# Design review: a minibinder for a CBM-cenC domain-containing protein

The target is the CBM-cenC domain-containing protein from Flammeovirga yaeyamensis.

Target sequence: MGDWETTGKVKLMTKKGSFDGQNHIKLSPNSEATISKTIKLKPNTTYILSAYARLPNSDGKTIYENGWLGVKNYGAGQQPIIKYFKNDWYRQSILFTTGSNANKTLVYFTNKWKKHEVRVDHFELIESPSLKDSSI

Starting binder sequence: MSKRKRRKMTEKQLIRAGAELLIAMSQGRDNGGLLAKAEQVFENILDELLEYSDDLDEILEKLDAEIKRRGEKADFSMARKYYRRKKRQ

In silico complex, binder last:
């Protein structure tokens, strides 16, 4: 997992079955499992944070407040999250714009399910060129 | 901030970001207003891509190739609608 930090029951899975055929992360249920990374980002810059995730054995119905991708500490007060609930690998994204101080931006994935694991792969953070930079 | 007004992103960077937003808009749910922001940001990305090529179909082909490389699908109707609206001005 490199320089990612973990709490709760988090395991690196190295077998086939990952989204990209190499590695993925398992967040066990009933442990508030979290994987996170602190990143220095540019101020006043728009980014797209993405990940693939799946919930094995999910029935695919909407599930409230159980497993999500999130970002915080990017110099603005919002803490956007996006929830995952499907049994198949699928990609979701968060769009956010940093404030004046984004030196310790925290990207993370948390599983607060009591019954279901979450599998996460292919975290990606992409700079977007266009929004707040044109107003300088 | 920087003395320069902007740093110009490469065409490849713009294609990656644009593809990401198109995928998100086609599959994302419960994003708390993300769709409105994503649409606006994508329109800005498309404007910058048009500085590299004035052929919308060429741009959409590159976006589609990147989306397919990721194993995803997306709808380009919003991009075509924006472009048509822009040309009428």

All structures and binding effects here are computed predictions that only experiments could confirm.

## 1. R70K

R70K ranks higher than the starting design and becomes the incumbent. In the binder's third helix, Arg70 makes a backbone hydrogen bond to target Tyr52 and lies near the similarly charged target Arg91. Lys70 loses that bond and stays near Arg91, but forms a salt bridge with target Glu124, the likely source of the gain.

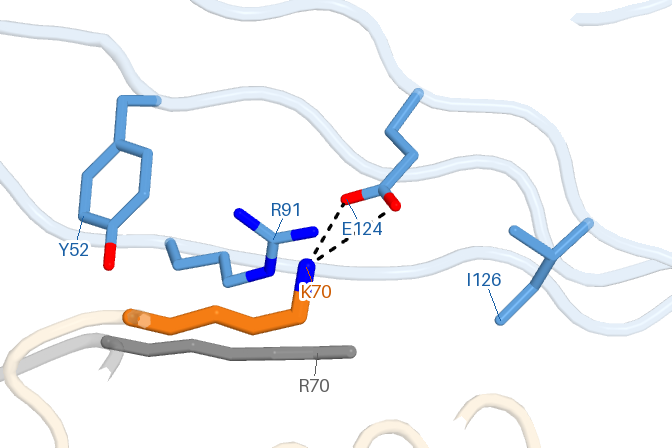
R70K near target Tyr52, Arg91, Glu124 and Ile126, with the old side chain gray, the new one orange and target residues blue. These views use one predicted model apiece and draw its polar contacts as dashes; the text counts only contacts that most of the models share.

## 2. R6F + R16Y + E20K + V41I

R6F + R16Y + E20K + V41I is expected to be a much weaker binder, and no reliable pose emerges. In the incumbent's first helix, Arg16 pairs with target Glu124, while Glu20 pairs with target Arg91 and hydrogen-bonds to target Ser50 and Ser93. The replacements remove both charge partners and could set lysine against arginine, though their separate costs are unknown.

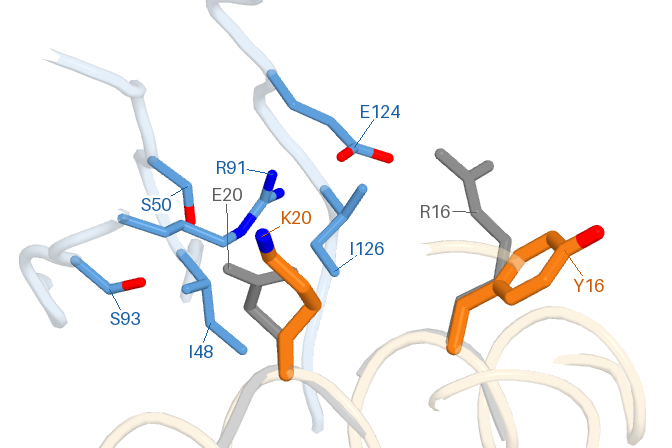
E20K and R16Y laid onto the earlier pose, near target Ser50, Arg91, Ser93 and Glu124.

## 3. R6K + A17L + E48Q

For R6K + A17L + E48Q, the predicted effect is negative. Binder Ala17 rests against target Ser128, whereas Leu17 meets target Ile48 in a shifted pose. Binder Gln48 only grazes target Pro129, which Glu48 contacted, and binder Met9 and Leu14 lose contacts with that same loop. The bulkier leucine may displace the first helix.

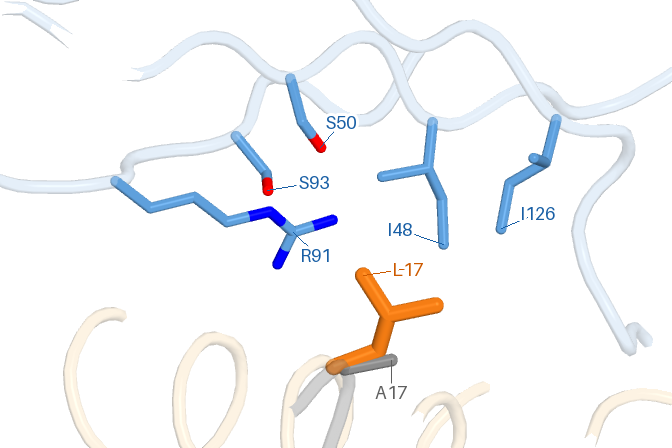
A17L near target Ile48 and Ile126, with the old binder laid onto the new pose.

## 4. L14V + Q27N + Q40L

L14V + Q27N + Q40L is superior by the score and takes over as incumbent. Each position keeps its target partner: Val14 touches Pro129, Asn27 hydrogen-bonds to the Arg91 backbone, and Leu40 touches Leu131. Binder Asn31 adds a hydrogen bond to the backbone of target Ile81. Leucine plausibly suits the nonpolar Leu131 better than glutamine, but no replacement can be credited alone.

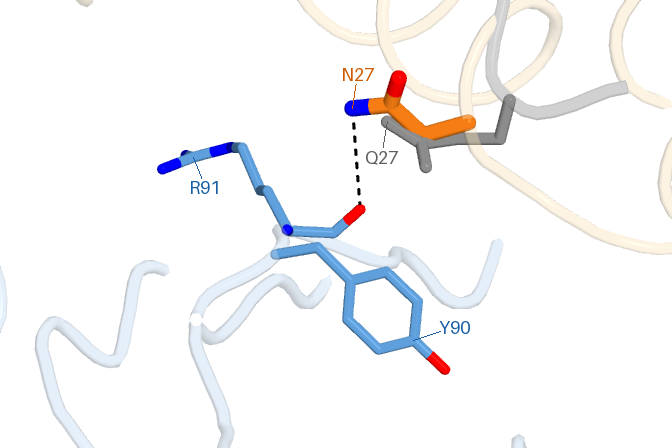
Q27N beside target Tyr90 and Arg91.

## 5. L21F + N27Q + K37E

L21F + N27Q + K37E is predicted to destabilize the complex greatly. Binder Leu21 contacts target Ile48, and Phe21 spreads further, to target Thr46, Leu95 and Ser128. However, binder Glu20 loses its serine hydrogen bonds, and Gln27 lacks the backbone bond Asn27 made. Binder position 37 stays peripheral. The ring may win surface at the expense of polar geometry.

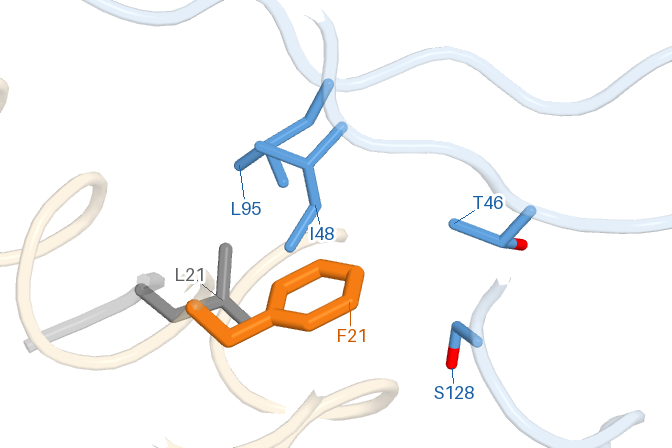
L21F among target Thr46, Ile48, Leu95 and Ser128.

## 6. E20L + R29E + E72K

E20L + R29E + E72K ranks far lower. Binder Leu20 occupies the glutamate's site but cannot hydrogen-bond to target Ser50 and Ser93 or pair with Arg91. Binder Lys72 touches target Tyr52 without Glu72's hydrogen bond. A new bond from binder Glu29 to target Gln92 apparently cannot make up for these losses.

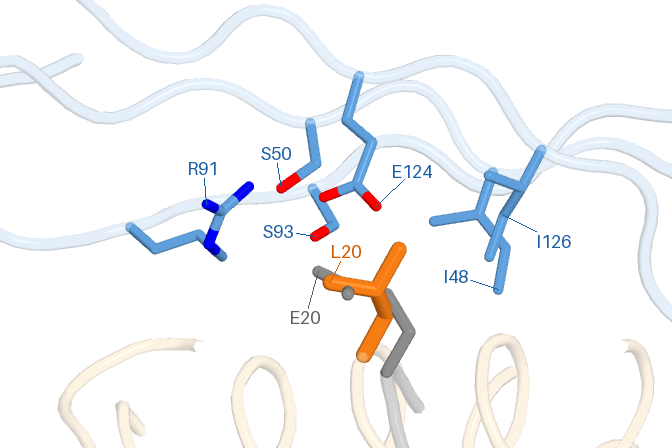
E20L near target Ile48, Ser50, Arg91 and Ile126.

## 7. R7L + L21I + I45W

The predicted effect of R7L + L21I + I45W is strongly negative. Binder Ile21 only brushes target Ile48, and although Trp45 still meets target Pro129, the pose shifts. Binder Val14 leaves Pro129 and Leu40 leaves target Leu131. Branching at position 21 or bulk at 45 may spoil the fit.

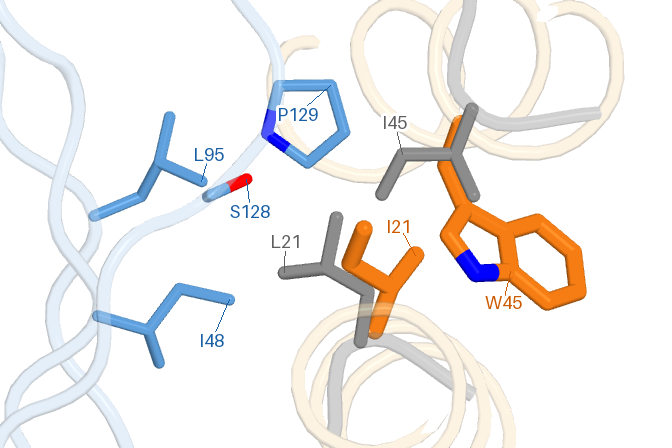
L21I and I45W near target Ile48, Leu95, Ser128 and Pro129.

## 8. E20Q

E20Q alone is far inferior by the score. Binder Gln20 keeps contact with target Ile48 and Ile126 and hydrogen-bonds to target Ser50, Arg91 and Glu124. It gives up the Arg91 salt bridge and the bond to target Ser93. Because the shapes are so similar, charge and bonding geometry probably matter in this background.

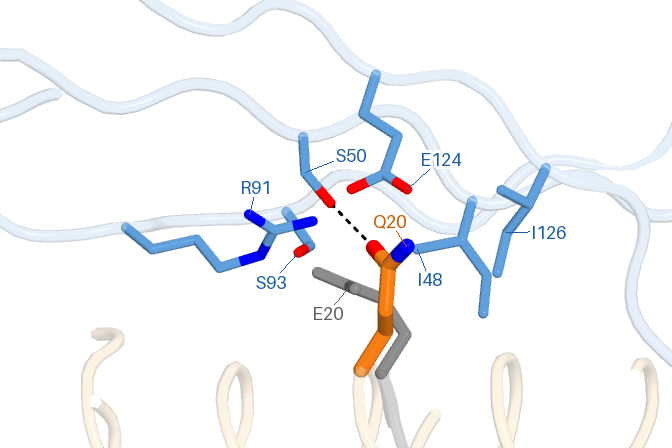
E20Q near target Ser50, Arg91, Ser93 and Glu124.

## 9. E20N + D30E + K37E

E20N + D30E + K37E is expected to be a stronger binder and is the new incumbent. Binder Asn20 hydrogen-bonds to target Arg91 but loses the salt bridge and serine bonds. Binder Glu30 reaches target Phe85, which Asp30 did not, and Glu37 settles against target Leu95 and Leu131. These gains may offset the losses, or asparagine may fit better than glutamine. Either way, a charge at position 20 is not indispensable.

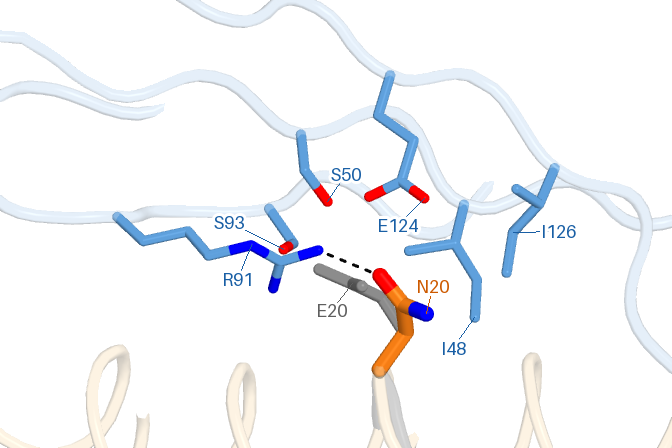
E20N near target Ile48, Arg91 and Ile126.

## 10. N20E + M25Q + S26Y + E39R

N20E + M25Q + S26Y + E39R is predicted to stabilize the complex, so it succeeds the incumbent. Binder Glu20 recovers its bonds to target Ser50, Ser93 and Arg91, and binder Ala38 gains contact with target Leu95. The other replaced positions have no lasting target contact before or after. Glutamate is the likeliest contributor, although indirect effects remain possible.

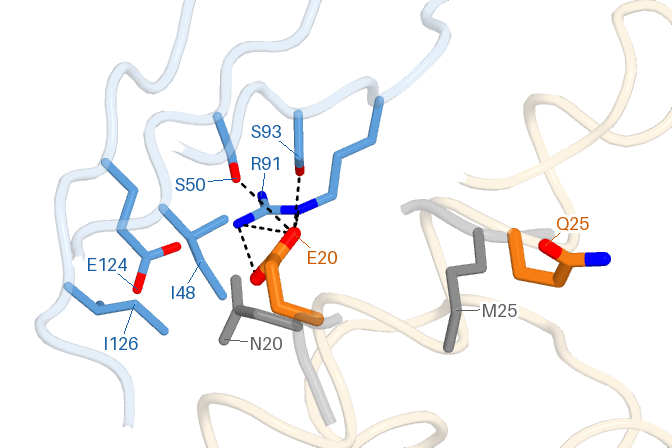
N20E and M25Q, with target Ile48, Ser50, Arg91 and Ser93.

## 11. R4N

R4N ranks about level with the incumbent, which stays. Arg4, in the binder's N-terminal loop, only skims target Asp133, and Asn4 has no steady partner. There seems to be little to lose here.

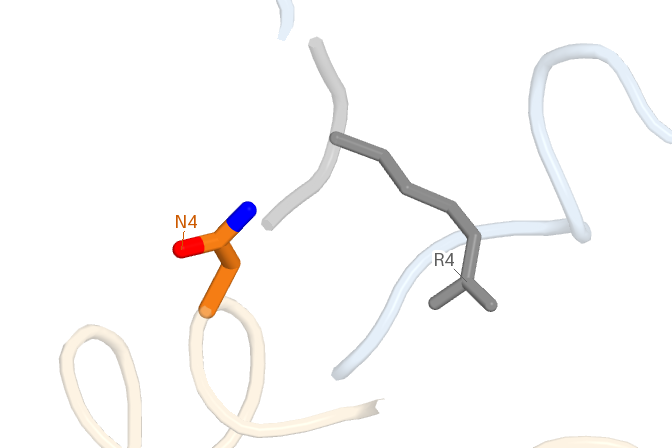
R4N with the old binder laid onto the new pose and no target residue close enough to draw.

## 12. R4E + E20D + N27R

R4E + E20D + N27R is expected to be a far weaker binder, and it docks differently. Binder Asp20 retains target Arg91 and Ser93 but loses Ser50 and Ile48, perhaps because it is shorter. Binder Arg27 meets target Phe85, abandoning Asn27's bonds to target Tyr90 and Arg91. A new salt bridge from binder Glu4 to target Lys37 does not rescue the variant.

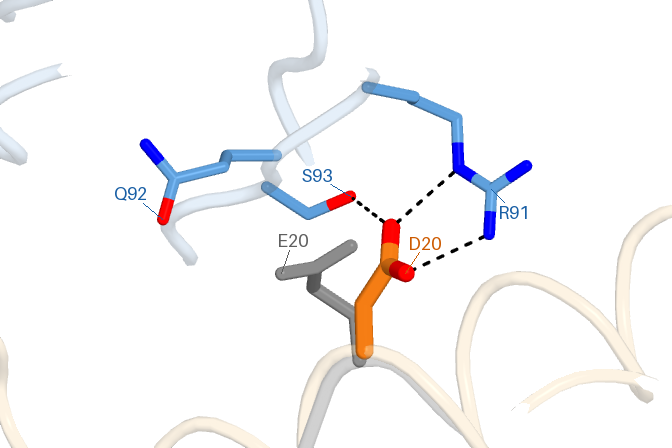
E20D near target Arg91, Gln92 and Ser93, with the old binder laid onto the new pose.

## 13. M9E + L21Q + E37K

M9E + L21Q + E37K ranks much lower, with no dependable pose. In the incumbent, Met9 lies along target Glu127, Ser128 and Pro129, Leu21 covers target Ile48 and Leu95, and Glu37 also touches Leu95. Polar replacements for the methionine and leucine probably suit these surfaces poorly.

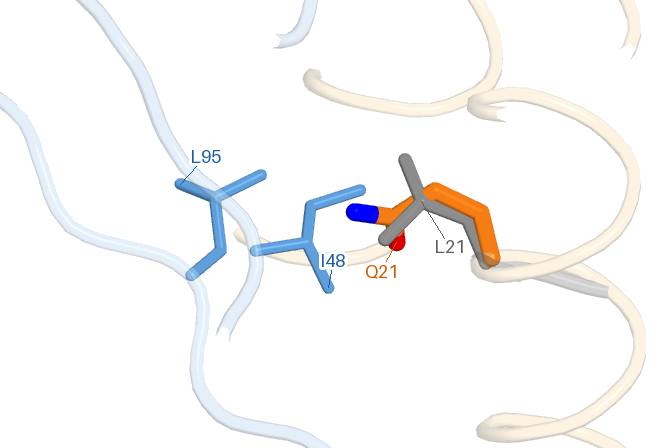
L21Q laid onto the earlier pose, beside target Ile48 and Leu95.

## 14. R4D + R7Y + E20P + N31M

R4D + R7Y + E20P + N31M is predicted to destabilize the complex severely, leaving its arrangement uncertain. Of these binder positions, only 20 is firmly engaged in the incumbent. Proline cannot reproduce glutamate's bonds and tends to break helices, making it the main suspect.

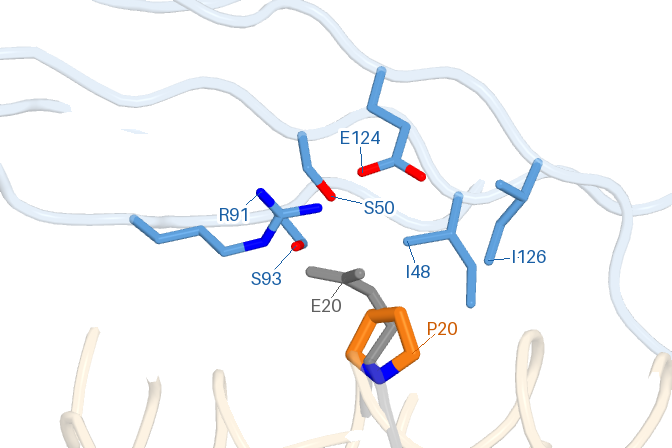
E20P laid onto the earlier pose, near target Ser50, Arg91 and Ser93.

## 15. R7W + L21K + G28Q

With R7W + L21K + G28Q, the predicted effect is sharply negative and no convincing pose is found. Binder Arg7 has no steady partner to lose, and Gly28 only grazes target Tyr90. Binder Lys21 would bring a charge onto target Ile48 and Leu95, a plausible penalty.

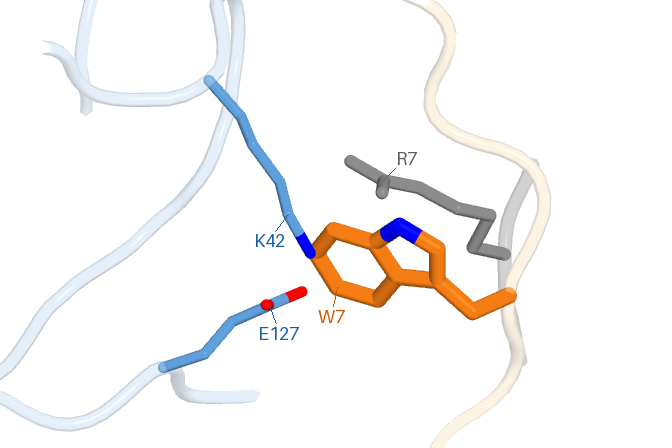
R7W laid onto the earlier pose, near target Lys42 and Glu127.

## 16. R4H + K70Q + E72S

R4H + K70Q + E72S is markedly inferior by the score. Binder Gln70 hydrogen-bonds to target Arg91 but forfeits the Glu124 salt bridge. Binder Ser72 loses Glu72's hold on target Tyr52 and Arg91, and the pose shifts. Given the neutral result for R4N, these losses are likelier causes than His4.

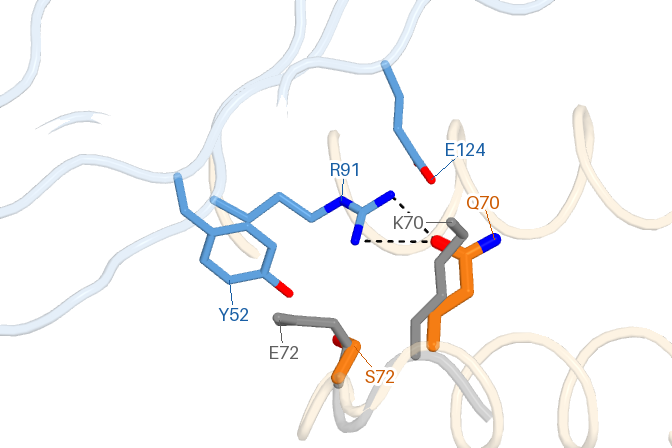
K70Q and E72S near target Tyr52, Arg91 and Glu124.

## 17. R4K + M9A + N44M

R4K + M9A + N44M ranks well below the incumbent. Binder Ala9 loses methionine's contacts with target Glu127 through Pro129. Binder Met44 loses asparagine's hydrogen bond to the target Ser130 backbone and its contacts with Leu131 and Lys132. The pose shifts and binder Val14, Glu20 and Leu21 also shed contacts, suggesting that holding this target loop steadies the wider interface.

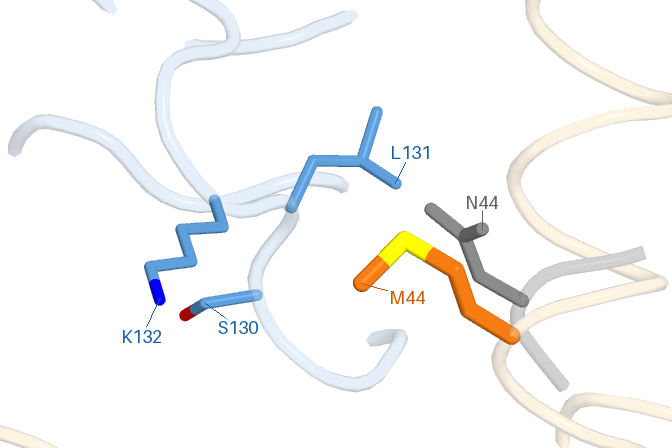
N44M near target Ser130, Leu131 and Lys132.

## 18. R7V + A17L + G28F

R7V + A17L + G28F is expected to be a substantially weaker binder and yields no trustworthy pose. Binder Ala17 lies against target Ser128 and Gly28 beside target Tyr90. Larger side chains may crowd either spot, but neither replacement is tested alone.

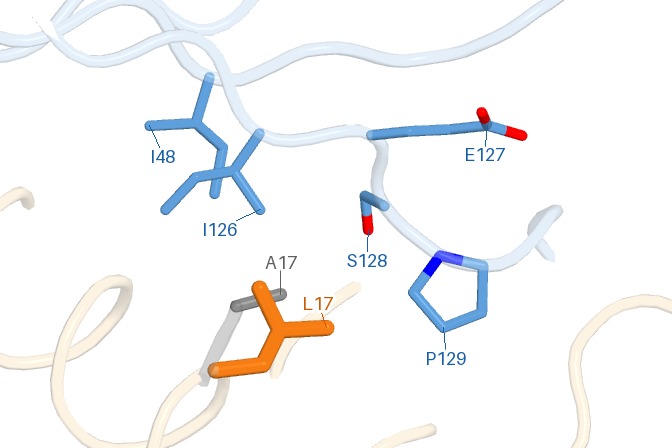
A17L near target Ile48, Ile126, Ser128 and Pro129.

## The best design

Variant 10 is best overall, ranking far higher than the start, with a confidently predicted interface. It carries L14V + M25Q + S26Y + Q27N + D30E + K37E + E39R + Q40L + R70K.

Final binder sequence: MSKRKRRKMTEKQVIRAGAELLIAQYNGRENGGLLAEARLVFENILDELLEYSDDLDEILEKLDAEIKRKGEKADFSMARKYYRRKKRQ

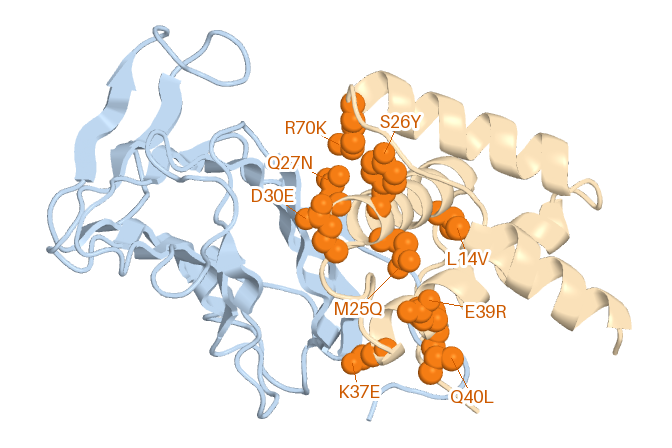
The final complex, with the target pale blue, the binder pale orange and side chains that differ from the start as orange spheres.

## What the target wants

At the target's polar patch of Ser50, Arg91 and Ser93, the predictions favor glutamate at binder position 20. Asparagine is tolerated alongside other replacements, but glutamine alone is costly, and variants with leucine, lysine, aspartate or proline fare badly. Nearby, the predictions favor binder Lys70 pairing with target Glu124, binder Glu72 bonding to target Tyr52, and binder Asn27 bonding to the target backbone at Tyr90 and Arg91.

Target Ile48 and Leu95 appear to want a medium-sized nonpolar partner, supplied by binder Leu21 with support from Glu37, Ala38 and Val41. Along the target loop from Ser128 to Lys132, the favored design uses nonpolar Met9, Val14, Ala17, Leu40, Val41 and Ile45, with Asn44 bonding to the backbone and Asp47 pairing with target Lys132.

The predictions argue against polar, aromatic or beta-branched residues at binder position 21, added bulk at 17, 28 or 45, and removing the contacts made by 9, 44, 70 and 72. Most of these warnings come from combined replacements, so the evidence against any single one is tentative.